Editing a minibinder against a Geodermatophilaceae histidine kinase

The target is a histidine kinase from Geodermatophilaceae, or possibly one domain of it.

Target sequence: MASPAMSRPRVPARPARGVRTEPAADPVPHPGIAPTVGDPPVERVAGRYRYDLRSGGWWWSPEMFTLFGLPCSDRPPGTEEYLRYQHAEDRIRVLEALTRAGADGRAFALETRVIRADGCERAVVLVGEPQRDRTGEVTGVEGICVDLTDGRPCDGANATDRTRALEAEVEQMRAAMASRAAIEQAKGILMLLTNCGDQVAFDLLAHISSHTHRKVRDIAEVITRSAAGQIRLPDDVRAIIRDACPPSQPLR

Starting binder sequence: MSREEEIEEAEREYEELKKYVEERADEFSDEELFILFFLLRFLNYARKMEKESSGNPRLYRQVRKARRRLYRRVELLIEKYMRRR

Predicted structure:
């Protein structure tokens, strides 16, 4: 009944470094940081999840358990129990979103209300994207759940204005999640091409980013799209990667 | 039709559709069967939600409409898969 593949924690590609203070690489708000004059980021609790279409099993990051008021474990609630943590009025909308993601490959973002295990209600945004295998078939749904209760994107406006503000914030979060996926994919591509480790691959991305004056996420997206045959690498990016490769392996 | 009768009908519809797919499992590819069972699991969740919402008429009708849409989706998908045989 358990989904062993979903119970494995994420690969420590993000720094299983020997430094005791290193972050675990998940987008966890930094505790205790007071806003400063200027533009401090809005701090939100965000959990990550994956749903496996074949087994029906879930994987949850520790922040998902915290958001739902549950002790962290390697066995998240099953789908029926998960849906019961949604407010009764929101359950069918969540079900429909997961159905479309699994059956139609449709990404989604929707505002829902979670009734925590202790009974407290939390306003959240549930974001999901289909996961696909190499043949393009949907195998799961991956996403984030962002707790909005302590940080509001819009105050006092009518429902339409609040909805638009939430949609913009959700799209920013979706873009950030997609950007992280592109970075991990690009690291994998570079590891294969240059026969290097995960940290070296990230350092190469950062080097390309600095040298070409492009954001790391943009470099990662260009690399992944180039590996998929959709575009050609910009000449400056290609040159840096070529210099890092063994001489017998051409780049696209 | 009373809500109790509608709930019983939804149960029969789910069980009949599930049985149809299970009895004919060898007529579908593994990928087709995987999707059908995924949808059948979600159809059953929707059916339970419909039953549990029966004391709230507006929510009940909303959930029932969604469940019936999903049921029709499964029917159409079965027809599509069977046509390809």

All structures and effects described here come from computation, not from experiment.

The first mutant carries R73Y, replacing an arginine on binder helix 3 that forms a salt bridge with target D104. Calculations indicate that the edit strongly disfavors complex formation. No reliable pose emerges, but the lost charge pair is a likely cause, since tyrosine is neutral. The starting design remains the parent sequence, the best so far, which changes only when a mutant improves on it.

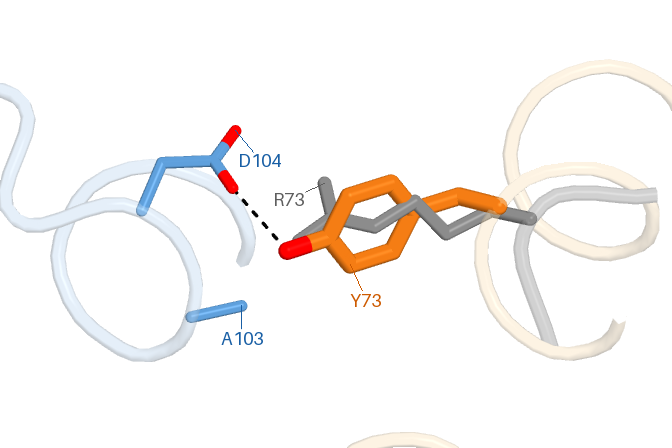
Binder edit R73Y beside target A103 and D104, with the old side chain gray, the new one orange and target residues blue. Throughout, dashed lines are the polar contacts of just the one model drawn; the discussion ignores those that don't recur across predictions.

The next mutant combines A66L, where binder helix 3 rests against target I92 and E96, with R73K, opposite target D104. It is predicted to associate far less readily than the parent sequence, and its placement is uncertain. Leucine may crowd a close fit, or lysine, though positive, may lack arginine's reach.

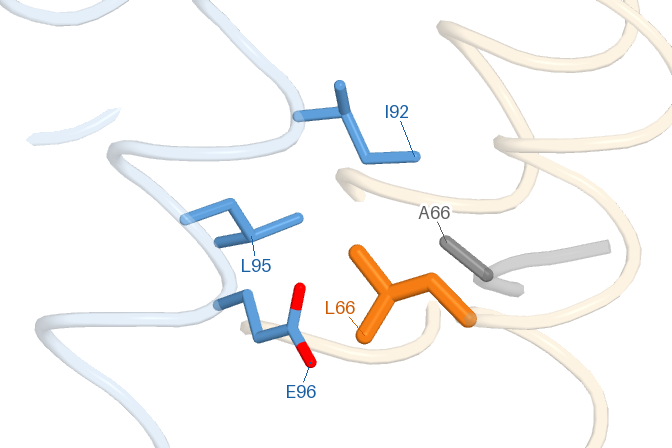
Binder edit A66L near target I92, L95 and E96.

R73I puts a branched hydrocarbon in place of the binder's partner for target D104. Predicted binding is much weaker. The complex cannot be modelled with confidence, but isoleucine, like tyrosine, has no charge to offer the aspartate, which may explain both results.

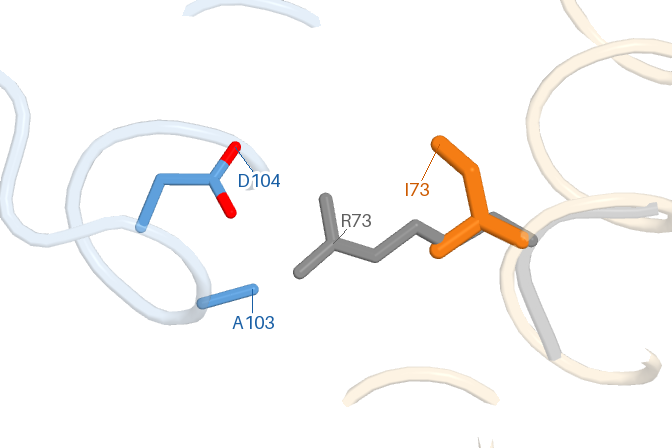
R73I laid onto the parent pose, with target A103 and D104.

F42Y and M49S alter binder helix 2, where F42 touches target Y51, T79, L95 and L98, and M49 touches target L83, R91, I92 and L95. Binding drops steeply in the model, leaving no dependable pose. Burying tyrosine's hydroxyl may be costly, and serine gives up most of methionine's nonpolar surface; either could be responsible.

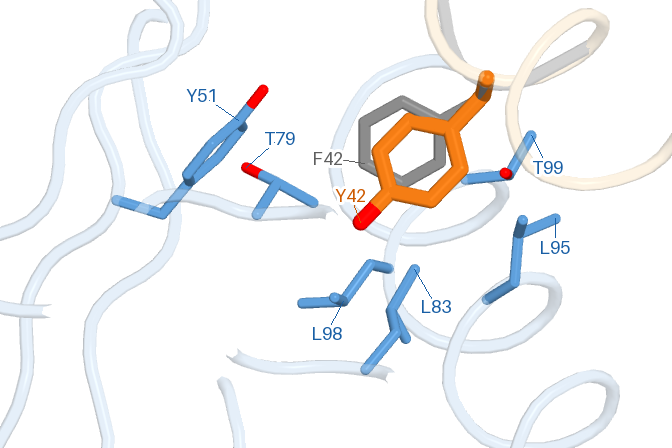
F42Y laid onto the parent pose, with target Y51, T79, L95 and L98.

R41K changes a binder helix 2 arginine that hydrogen-bonds to the backbone of target L53. By calculation, this strongly disfavors the complex. Lysine only grazes target S55 and G56, although binder Y45 gains contact with target L95. Because the charge is preserved, arginine's length and hydrogen-bonding geometry are probably what matter.

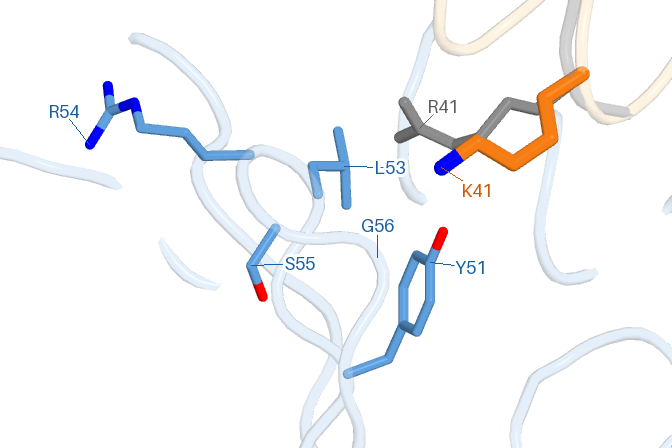
Binder edit R41K with target L53, S55 and G56.

R41F replaces the same arginine, while K48R changes a binder lysine that lies against target E80 and pairs with its charge. This mutant is expected to associate much less readily. Binder R48 keeps the salt bridge, but F41 finds no lasting partner. Binder L39 now meets target A103, and binder R69 approaches the like-charged target R100. The missing backbone bond and that repulsion may both contribute.

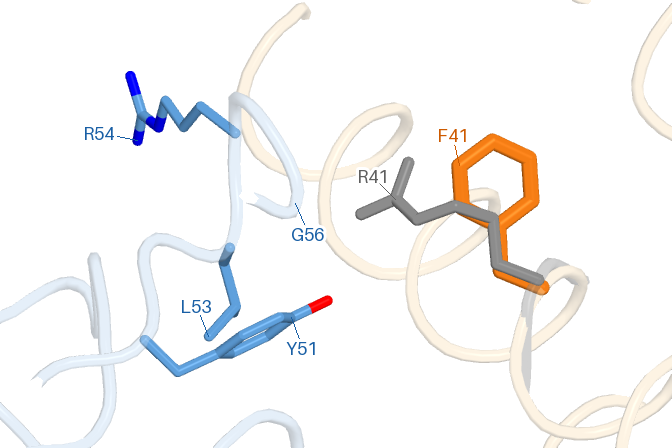
Binder edit R41F with target Y51, L53, R54 and G56.

M49L and S54I both fall on binder helix 2. The methionine contacts target L83, R91, I92 and L95, whereas the serine has no consistent target contact. Predicted binding is stronger, and both edits enter the parent sequence. Binder L49 sits against target R91 and I92, I54 remains unengaged, and Y45 takes over from A46 in touching target L95. Leucine may fit with less flexibility to lose than methionine, though neither edit is tested alone.

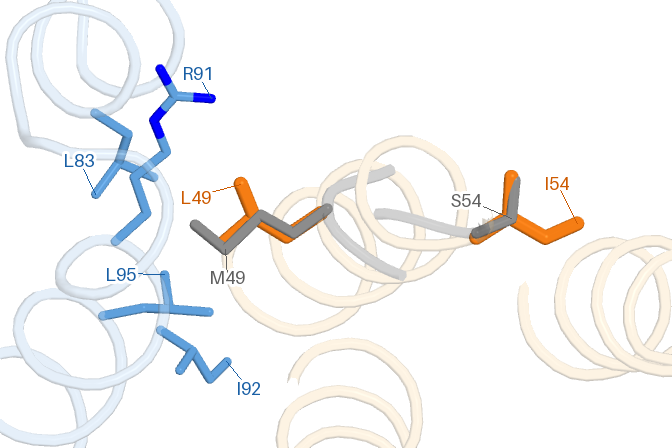
Binder edits M49L and S54I, with target L83, R91, I92 and L95.

F38G and F42L remove two rings from binder helix 2. F38 lies against target Y51, L53, T99 and G102, and F42 against target Y51, L95, L98 and T99. The mutant is computed to associate far less readily than the new parent sequence. It docks differently, with neither new residue holding the target. Lost nonpolar surface is a plausible cause, and glycine may also loosen the helix.

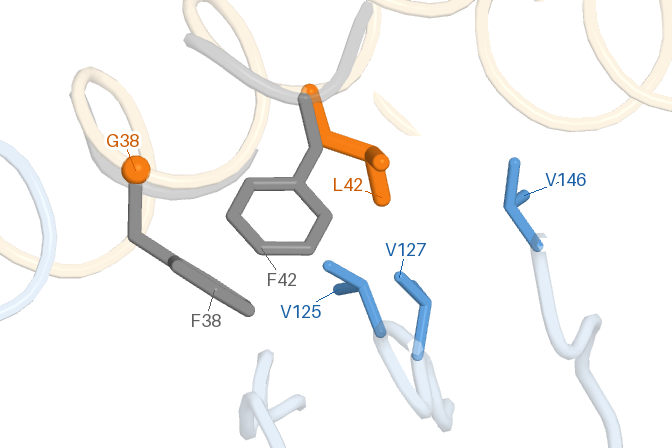
F42L and F38G near target V125, V127 and V146, with the parent binder laid onto the new pose.

On binder helix 3, L59I changes a leucine that brushes target A88 and E89, and R73L replaces the partner of target D104. Modelled binding falls sharply, with no trustworthy pose. The earlier single edits at position 73 make the lost salt bridge the likelier cause.

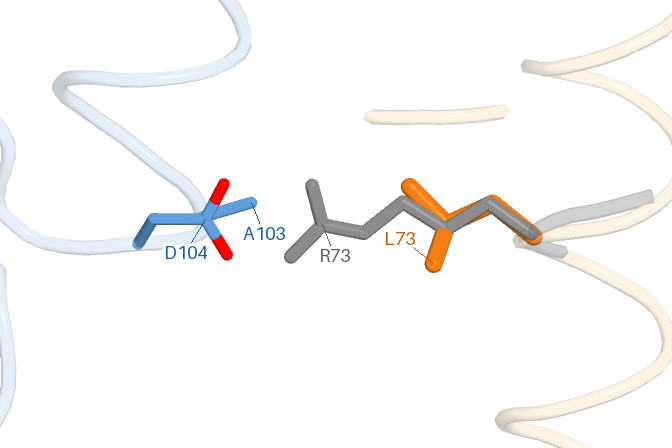
R73L laid onto the parent pose, with target A103 and D104.

L49F and Q62F add rings where the binder's leucine meets target R91 and I92 and its glutamine skims target I92 and R93. Calculations indicate that the pair greatly disfavors complex formation. Crowding around target I92 is conceivable, but the placement is too uncertain to show it.

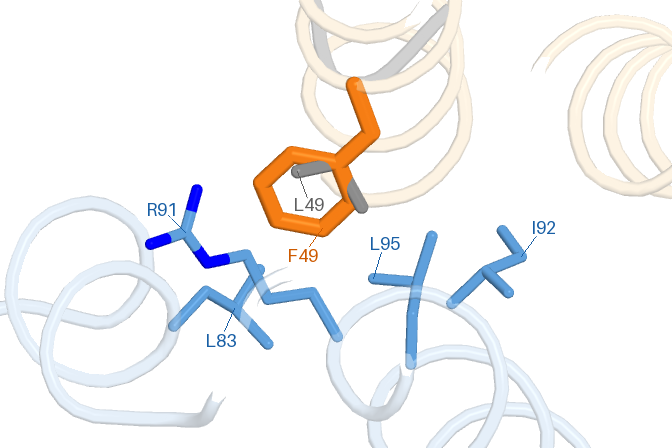
L49F laid onto the parent pose, with target L83, R91, I92 and L95.

Q62L changes only that helix 3 glutamine, which lightly touches target I92 and R93. The mutant is predicted to associate much less readily. The binder shifts, and leucine makes no sustained contact. The contacts do not explain so large a loss.

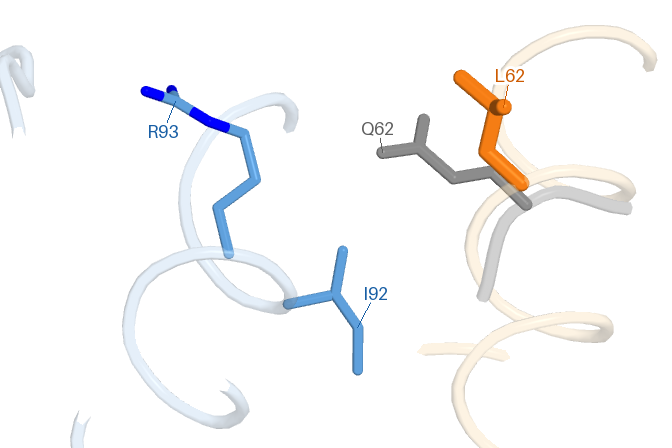
Binder edit Q62L with target I92 and R93.

Y45T and E52P alter binder helix 2, where Y45 covers target T79, E80, L83 and L95, and E52 forms a salt bridge with target R91. Computed binding is far weaker. The binder adopts another pose, with T45 touching target V127 and hydrogen-bonding to target E129, and P52 unengaged. Losing the broad ring or the charge pair could dislodge it, as could proline's distortion of the helix.

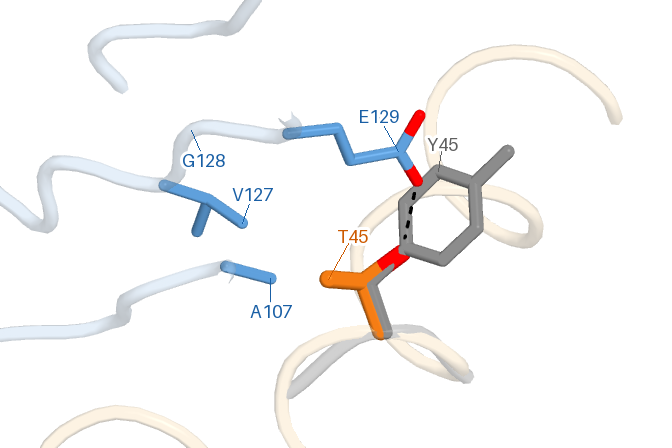
Y45T near target V127 and E129, with the parent binder laid onto the new pose.

L39A trims a binder leucine in faint contact with target T99 and A103, and R41H replaces the arginine bonded to target L53. Binding drops heavily in the model. Neither new residue keeps a target contact, and the binder shifts, separating its K48, E52 and A66 from target E80, R91 and E96, respectively. Histidine is probably too short for the backbone bond, although L39A may contribute.

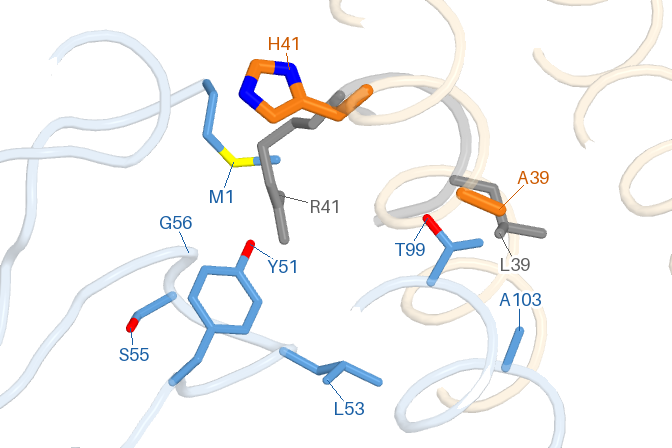
Binder edits R41H and L39A with target L53, T99 and A103.

R41W and R69N replace the binder arginines that hold the target's L53 backbone and E96 carboxylate. The calculations strongly disfavor this complex. Tryptophan settles against target T79, E80 and L83, while asparagine lacks a stable partner. Binder E31 gains a salt bridge with target R54, and binder L39 meets target T99 and A103, but binder F42, Y45 and K48 lose their packing against target Y51, T79 and E80, respectively. The large ring may be displacing its neighbors.

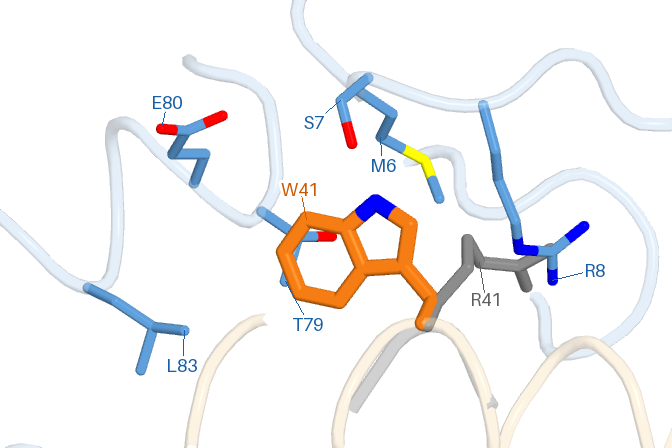
R41W near target T79, E80 and L83, with the parent binder laid onto the new pose.

A46I enlarges a binder helix 2 alanine that just reaches target I92 and L95, and E52F replaces the glutamate paired with target R91. The mutant is expected to associate far less readily, and no convincing pose is found. Crowding at position 46 and the lost charge at 52 are both plausible causes.

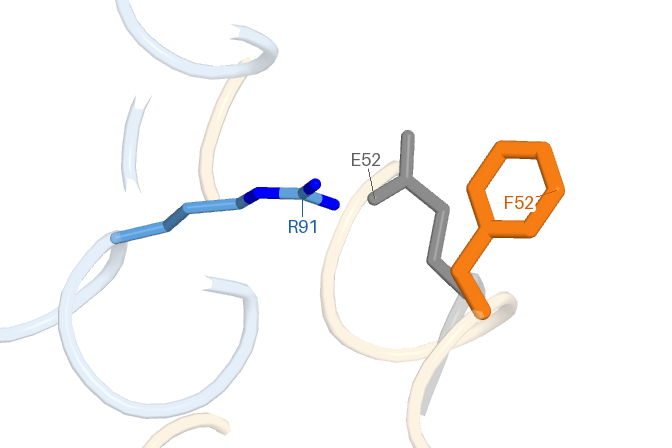
E52F laid onto the parent pose, with target R91.

F42Q puts an amide in place of the binder ring that contacts target Y51, L95, L98 and T99. Predicted binding is stronger, so F42Q joins M49L and S54I in the parent sequence. Glutamine hydrogen-bonds to target Y51 and T99 and rests against the latter, while binder F38 loses contact with target Y51. This partly nonpolar patch also carries hydroxyl groups, and giving them a partner likely outweighs the lost packing.

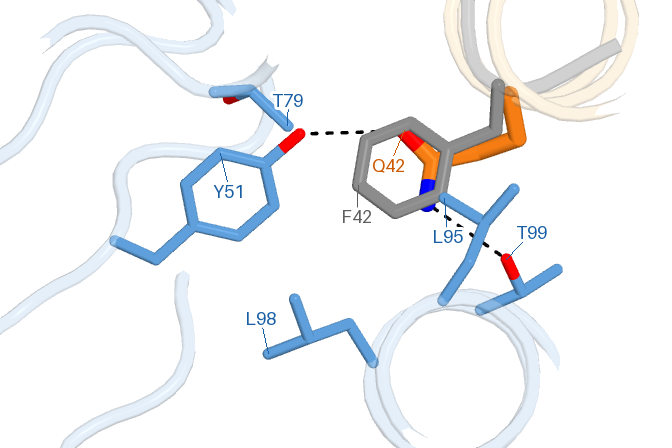
Binder edit F42Q with target Y51, L95, L98 and T99.

L49Y and L70Y replace binder leucines, the first against target R91, I92 and L95, the second on helix 3 at the edge of target T99. Modelled binding falls far below that of the updated parent sequence. Binder Y49 hydrogen-bonds to the target's A88 backbone, and binder Y70 to the target's L95 backbone and T99, but binder Q42 loses its bond to target Y51. The added bulk may disturb the existing fit more than the new bonds repay.

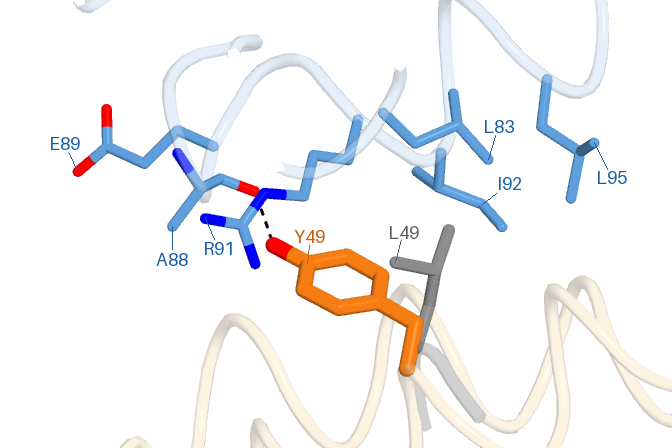
Binder edit L49Y with target A88, R91, I92 and L95.

F38V shrinks the binder side chain lying across target L53, T99 and G102. Calculations indicate that it strongly disfavors complex formation, and they give no reliable pose. Valine is probably too short to span this patch, consistent with the earlier mutant containing F38G.

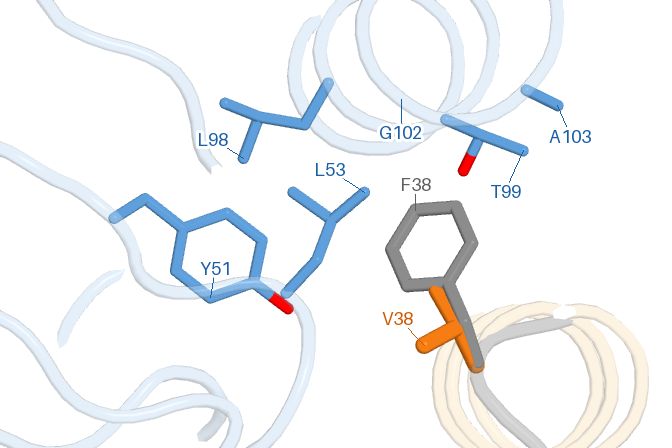
F38V laid onto the parent pose, with target L53, T99 and G102.

The best design overall carries F42Q, M49L and S54I. It is predicted to bind far better than the starting design, with a confidently modelled interface.

Final binder sequence: MSREEEIEEAEREYEELKKYVEERADEFSDEELFILFFLLRQLNYARKLEKESIGNPRLYRQVRKARRRLYRRVELLIEKYMRRR

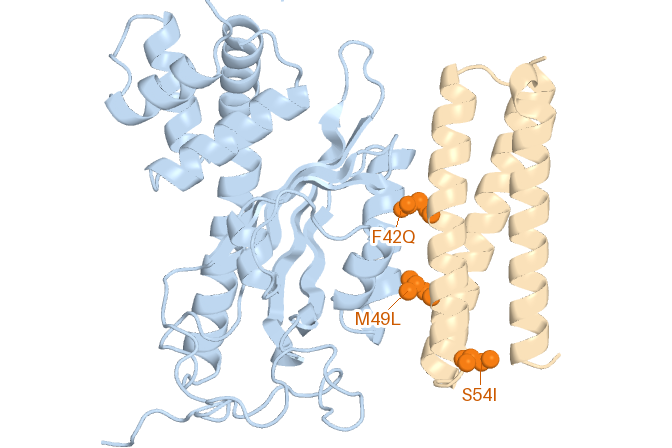
The final complex, with the target pale blue, the binder pale orange and the side chains from F42Q, M49L and S54I as orange spheres.

The predictions favor a binder that mixes nonpolar packing with well-placed polar groups. On binder helix 2, single edits support a broad ring at 38 against target L53, T99 and G102, arginine at 41 reaching the target backbone, and glutamine at 42 bonding to target Y51 and T99. On helix 3, they support arginine at 73 opposite target D104 and, for unclear reasons, glutamine over leucine at 62.

Paired edits and modelled contacts give less certain support to tyrosine at 45 over target T79, E80 and L95, leucine at 49 against target R91, I92 and L95, and small residues at 46 and 66. Binder K48, E52 and R69 complete the charge matching, with K48 facing target E80, E52 facing target R84 and R91, and R69 facing target E96. The predictions argue against removing these charges, treating lysine as equivalent to arginine, adding bulk around target I92 and L95, or putting glycine or proline into helix 2.